# Mutating a helical minibinder against a Medicago PPR protein

The target is a putative PPR superfamily protein from Medicago truncatula, possibly a single domain: MLDSRERLFLKAARSLIDLCKSINQIKQTHAHLITTAQISYPVIANKFLKNVALVSLTYAHKLFDKIPQRDLFIYNTMIKAHSMSNHSYRDSIAVFRSLIRDSSYFPNRYSFVFAFGACGNGLCVREGEHVFTHAVKVGLDGNVFVVNALIGMFGKWGHVDCNTPFFQYENFLNIYQSKQHKQIGYHI

The starting binder was a 63-residue miniprotein: NKITLKILSVLSKYERNLKEIIKQLEDDDDDDDDDDDVDDFEKFLKILKKAKKVVESMIKKSL

Here is the predicted structure of the unmutated complex.
Amino acid sequence: MLDSRERLFLKAARSLIDLCKSINQIKQTHAHLITTAQISYPVIANKFLKNVALVSLTYAHKLFDKIPQRDLFIYNTMIKAHSMSNHSYRDSIAVFRSLIRDSSYFPNRYSFVFAFGACGNGLCVREGEHVFTHAVKVGLDGNVFVVNALIGMFGKWGHVDCNTPFFQYENFLNIYQSKQHKQIGYHI
Amino acid sequence: NKITLKILSVLSKYERNLKEIIKQLEDDDDDDDDDDDVDDFEKFLKILKKAKKVVESMIKKSL
């Protein structure tokens, strides 16, 4: 449980992280977080990794490899970051596999969305099927976010422009879920 | 092969639900503003149908 001194201390660290815009600032901040032991707080490691990934994906991956107790947010940050880079789609899939093999966490809907994104963009057909096998294993193969990402993956493999209207999914999901609940819970 | 058939089953269920939602939005149109939502859902349906063709092709090649 964080006391008020720790909250203020962590707020200052987060502000320092937000000021990092160059690789040199990142290296200086990284050394500071190590020497003050602030890097051991998950909220700090998560925020720092997210910021570093925007500046240098190579440095971010080295940082990711050195975090001793990676939580699900740390994994999903790297899966997402690599899924959006033209040169590292297979690294996204590799981080997803590390989540499965090396962690105590189950993938969540975000893990699958980003992994399917990487497989679609990277034309990684066998890997996409293996990712879906894990969605079945964790019971997320019917989740609307996961199914939409799966549709997008196959669409990219069929040379369909799948970039239009993913941003309107929330409106679709609300209507879709409302129709599902009306048929099941009619007398509520 | 087995996982590919499961994928097709999931996509087919999603397609049926999506078609039903589109039909209900068209039938419940008391306001012209719903036409933009119908167009978006029909774009998703087109993408979904093409995704299903890719999956069906994968099943045929595995036979």

The site was mostly helical, with a hydrophobic stretch around target F132, I151 and F154 and an aromatic patch at F172 and Y176. Two binder helices lay across it. Residues numbered above 100 belong to the target, the rest to the binder.

All structures and binding effects here were computed, not measured, and may be mistaken. Each mutant was compared with the parent, the best design up to that point.

## F44Y and L63Q

Together, F44Y and L63Q improved predicted binding. On helix 2, F44 had rested against target P165, Y169 and F172. Tyrosine kept F172, reached I151 and F166, and hydrogen-bonded to N148. The terminal residue 63 made no lasting contact in either form, so the tyrosine was the likelier, though unproven, cause. This mutant became the parent.

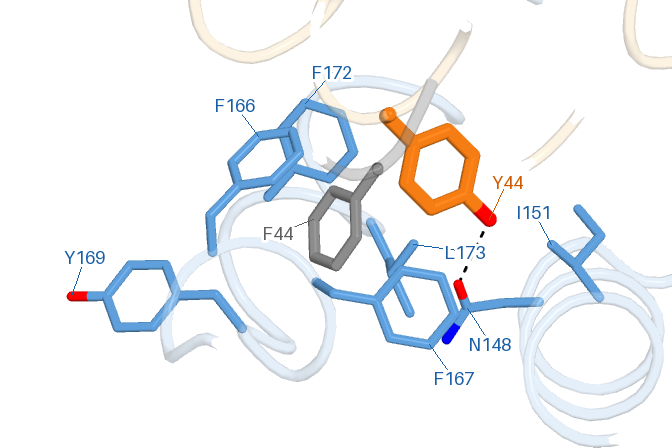
F44Y near target N148, I151 and F172, with the old side chain gray, the new one orange and target residues blue. Throughout, dashed lines are the polar contacts of just the one model drawn; the text follows the consensus of the predictions, so the two can differ.

## K6F and F41W

Predicted affinity decreased sharply with K6F and F41W. On helix 1, K6 had lain against target F132 and V136 and formed a salt bridge with D141. Phenylalanine touched F132 and L150 but could not pair with the acid. On helix 2, W41 kept F172 and Y176 and added L173. The lost charge pair may explain part of the drop.

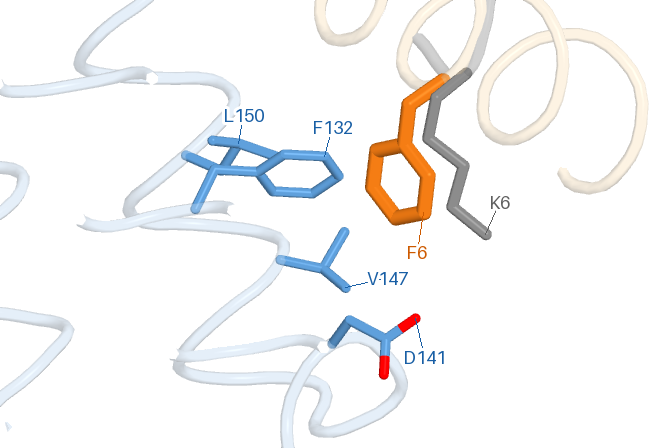
K6F near target F132, D141 and L150, with the old binder laid onto the new pose.

## F41Y and I47K

The mutant carrying F41Y and I47K scored below the parent. Y41 stayed on target F172 but traded Y176 for I175. Further along helix 2, I47 had packed against V160, whereas lysine only grazed I151 and the nearby loop. Both mutations made hydrophobic contact positions more polar, and either could have been responsible.

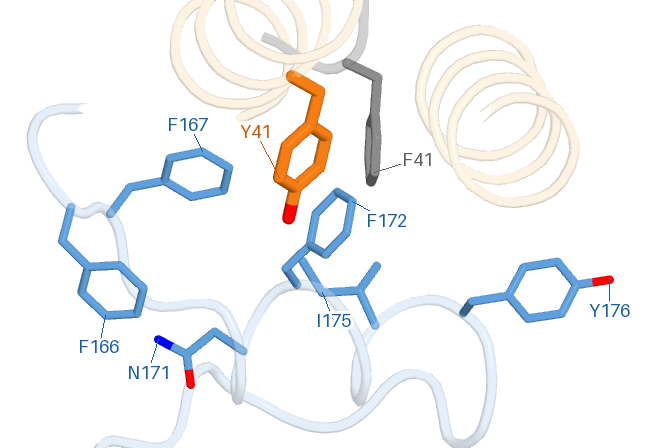
F41Y beside target F172, I175 and Y176.

## I21E and Y44F

With I21E and Y44F, the modelled interaction got much weaker. I21, on helix 1, had touched target Y176, K179 and Q180; glutamate kept only K179, without forming a salt bridge. Removing the hydroxyl at 44 removed its hydrogen bond to N148, and the ring also left F172.

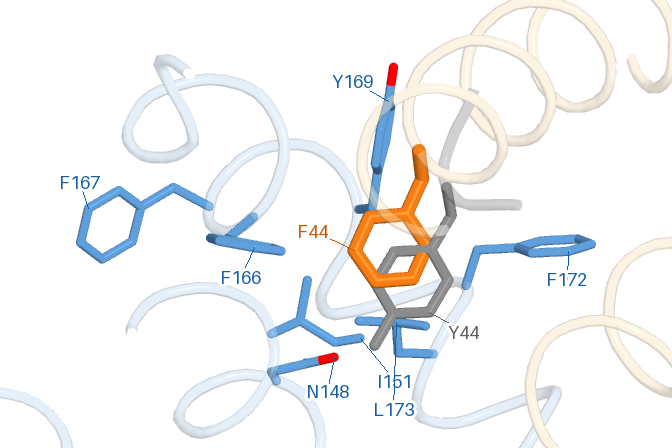
Y44F among target N148, I151, F166 and F172.

## K6L

K6L alone was predicted to weaken binding. Leucine preserved the packing against target F132 and V136, but the salt bridge to D141 disappeared. As with K6F, a hydrophobic replacement lost the charge pair, suggesting that lysine's positive tip mattered as well as its greasy stem.

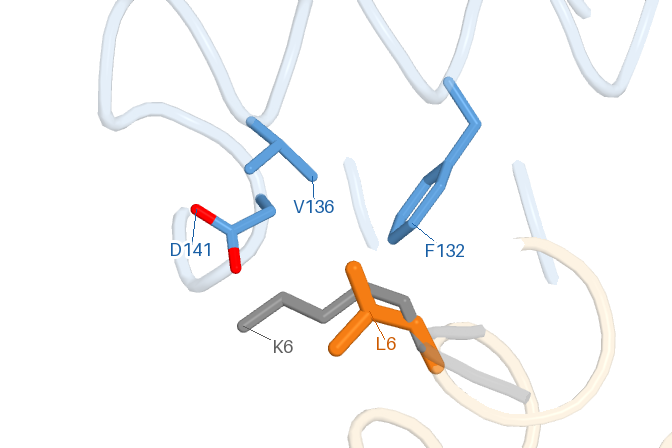
K6L next to target F132, V136 and D141.

## V10I and M58H

V10I with M58H reduced predicted binding. On helix 1, the larger I10 added target F132 and D141 to its V147 contact. Near the end of helix 2, M58 had lain on F154 and W157; histidine exchanged F154 for V125. Binder I3 also lost E129 and T133. Flexible, nonpolar methionine may have suited the aromatic surface better, though neither mutation was tried alone.

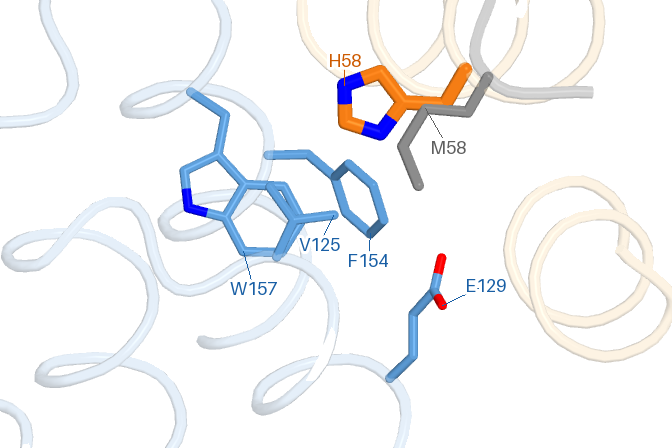
M58H near target V125, F154 and W157.

## L11Y and K50G

Combining L11Y and K50G scored far below the parent. L11 had packed against target I151, and K50 against V160. The mutant could not be placed reliably on the target, so its contacts were unknown. Burying a hydroxyl at 11 could be costly, as could putting flexible glycine within helix 2.

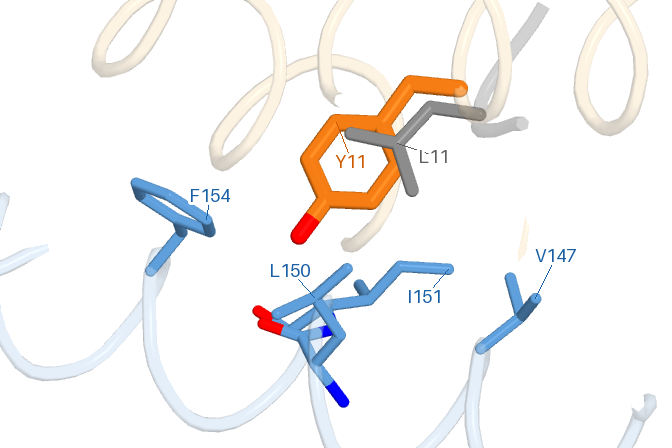
L11Y with target V147, L150, I151 and F154.

## V54Y

Predicted affinity decreased with V54Y. Valine, on helix 2, had only brushed target F154, W157 and G158, and tyrosine packed against all three. However, binder A51 lost I151 and I3 lost E129. The bulky ring may have gained local contact by nudging the rest of the binder out of place.

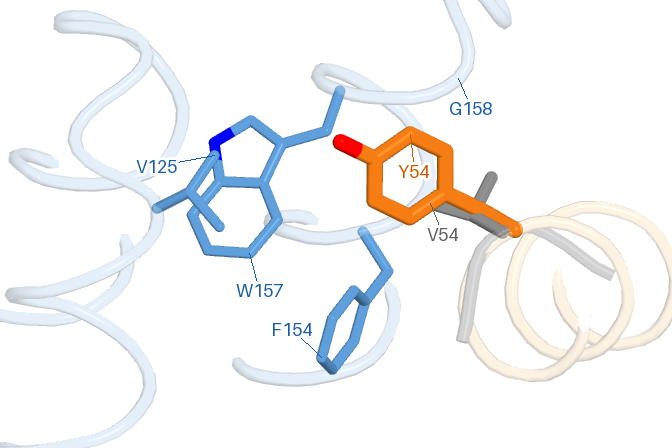
V54Y against target F154, W157 and G158.

## L18M and Y44F

L18M paired with Y44F greatly reduced predicted binding. On helix 1, residue 18 moved from target Y176 to F172, while binder N17 gained a hydrogen bond to Y176. F44 lost both N148 and I151. Two poor mutants now shared Y44F, hinting that the hydroxyl helped a ring at this position, but each carried a second mutation.

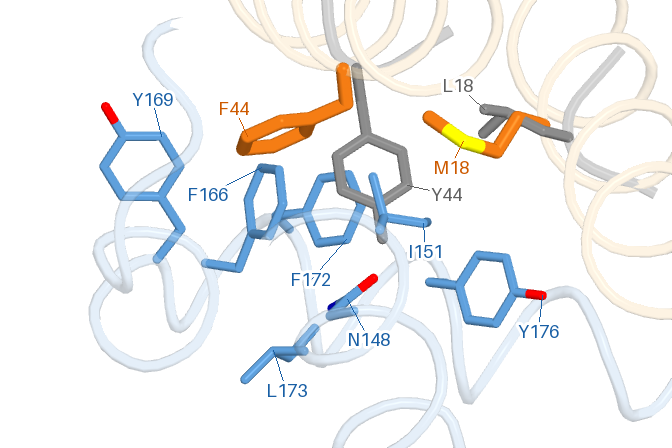
Y44F and L18M around target N148, I151, F172 and Y176.

## I3S and L11I

I3S and L11I were predicted to weaken binding severely. I3 had covered target E129, F132 and T133 at the start of helix 1, and L11 had met I151. No trustworthy pose emerged for the mutant. Serine offers little hydrophobic surface and isoleucine branches closer to the backbone than leucine, but these remain possible explanations only.

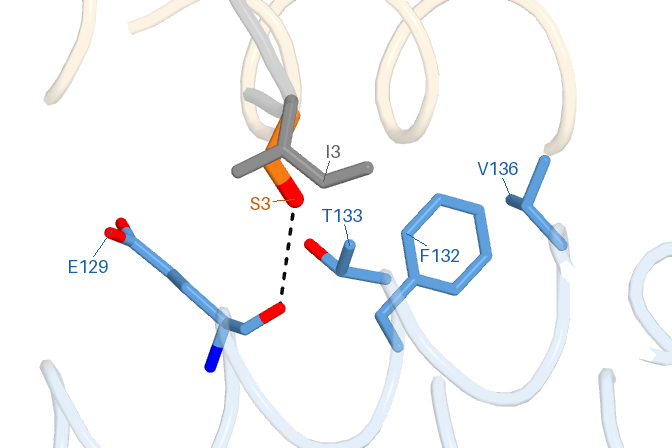
I3S with target E129, F132, T133 and V136.

## D40I and K50I

Predicted binding was essentially unchanged by D40I and K50I, both on helix 2. D40 had made no consistent contact, and isoleucine merely skimmed target F172 and I175. I50 kept V160 and added G158. Extra hydrophobic surface at these edges apparently offered little, and the parent was retained.

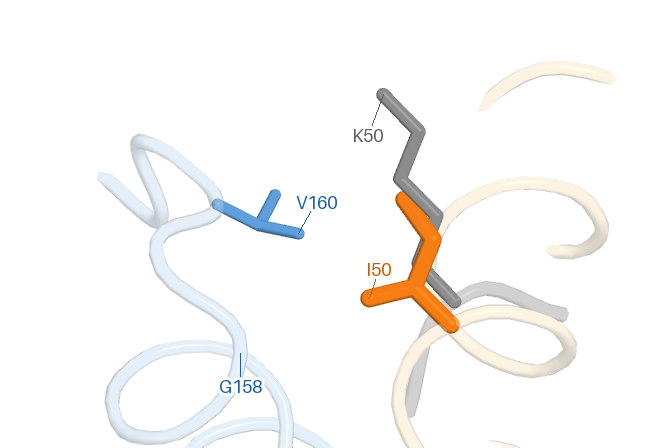
K50I beside target G158 and V160.

## L11F and K61A

The modelled interaction got stronger with L11F and K61A. Where leucine had reached only target I151, phenylalanine spanned L150, I151 and F154, plausibly filling that hydrophobic hollow without tyrosine's hydroxyl. Residue 61, at the end of helix 2, stayed clear of the target before and after. That pointed toward F11 without isolating it. Both mutations were carried forward.

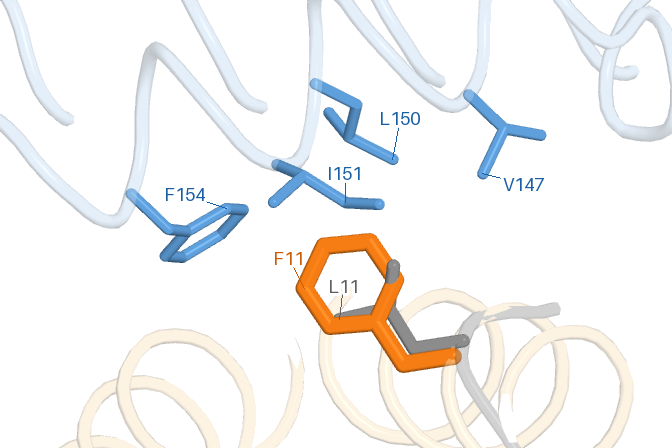
L11F among target V147, L150, I151 and F154.

## Y44V

Y44V increased predicted affinity. Valine gave up tyrosine's hydrogen bond to target N148 and its I151 contact, keeping Y169 and F172. Meanwhile, binder Y14 gained a hydrogen bond to N148 and F11 reached V147, although K50 lost V160.

The hydroxyl at 44 was therefore dispensable. It may have helped accommodate a large ring beside N148, whereas a small side chain let helix 1 settle more closely, at least with F11 present. This mutant became the parent.

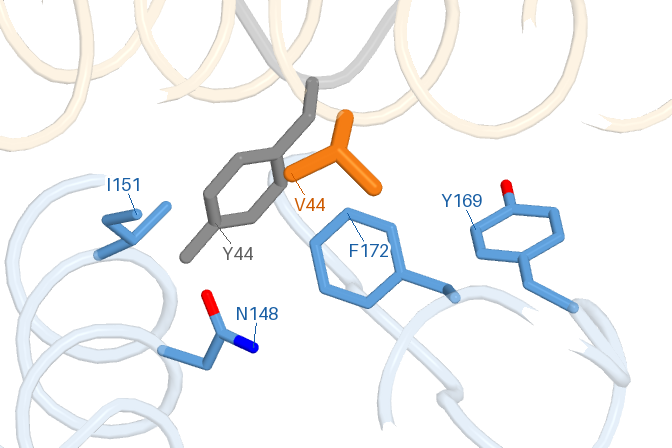
Y44V near target N148, I151, Y169 and F172.

## N1S and S57R

With N1S and S57R, the mutant scored about level with the parent. Residue 1 remained away from the target. On helix 2, S57 had no lasting contact, and arginine just reached target G158 and V160, neither of which offers a countercharge. Binder K50 regained V160, but neither mutation was kept.

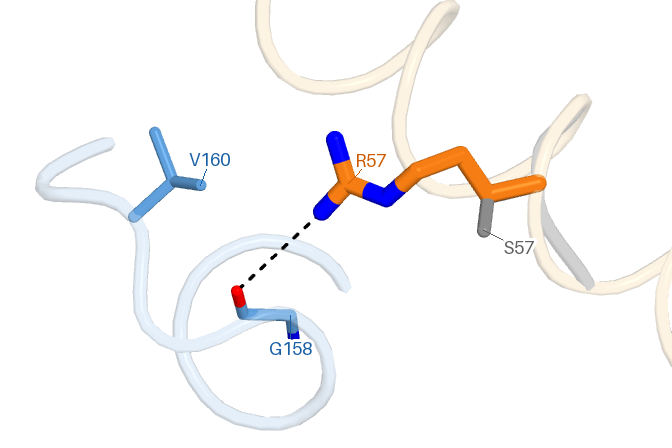
S57R near target G158 and V160.

## I21Y and I47N

Predicted binding was reduced by I21Y and I47N. I21 had packed against target Y176 and K179, whereas tyrosine scarcely met K179. Asparagine at 47 lost isoleucine's contacts with loop residues C162 and T164, only brushing I151 and Y169. Binder N17 also lost its hydrogen bond to Y176. Both isoleucines may have fitted better, though their contributions could not be separated.

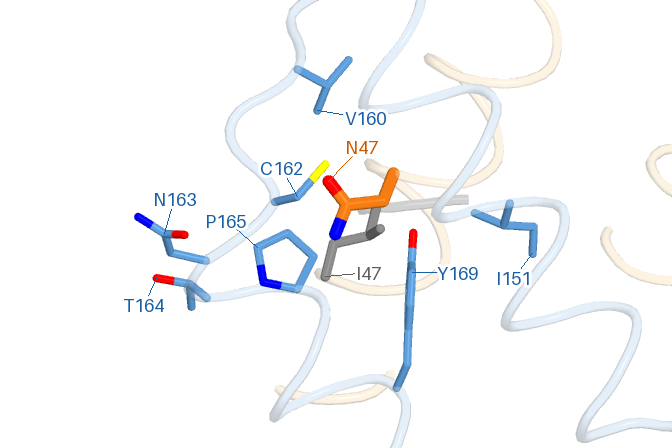
I47N near target I151, C162, T164 and Y169.

## S57R

On its own, S57R left predicted affinity about the same. Arginine again made only glancing contact with target G158 and V160, where serine had made no steady contact, consistent with a peripheral position. The parent stayed.

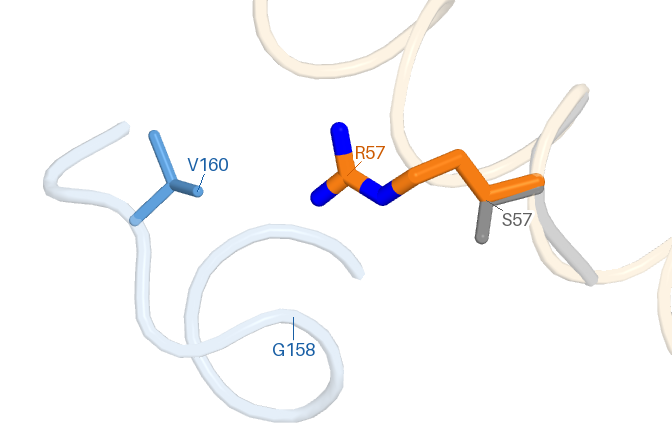
S57R alongside target G158 and V160.

## The final design

The best design was the Y44V mutant, which differed from the start by L11F, F44V, K61A and L63Q: NKITLKILSVFSKYERNLKEIIKQLEDDDDDDDDDDDVDDFEKVLKILKKAKKVVESMIKASQ

It scored far above the starting binder, with a confidently predicted interface.

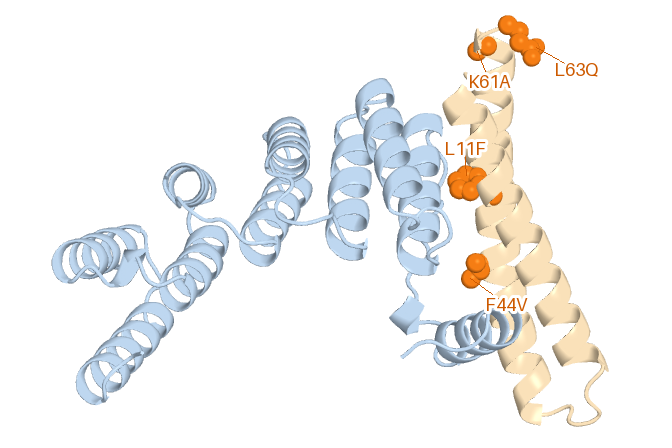
The final complex, with the target pale blue, the binder pale orange and side chains that differ from the start as orange spheres.

## What the predictions favor for this target

The predictions favored a hydrophobic center, with binder I3 and I7 on target F132 and a phenylalanine at 11 across V147, L150, I151 and F154. L18, I21 and F41 covered the F172 and Y176 patch, I47 met the loop, and V54, V55 and M58 lay on F154. At 44, small valine beat tyrosine once F11 was in place.

Polar partners framed that center: a lysine at 6 for target D141, Y14 for N148, and N17 for Y176 and Q180. Of these, only the lysine was tested directly.

The clearest things to avoid were losing the positive charge at 6 and putting a bulky ring at 54. Polar replacements at 3, 11, 21, 41, 47 and 58 also fared poorly, though always alongside another mutation. Added contacts at peripheral positions 40, 50 and 57 brought no predicted gain.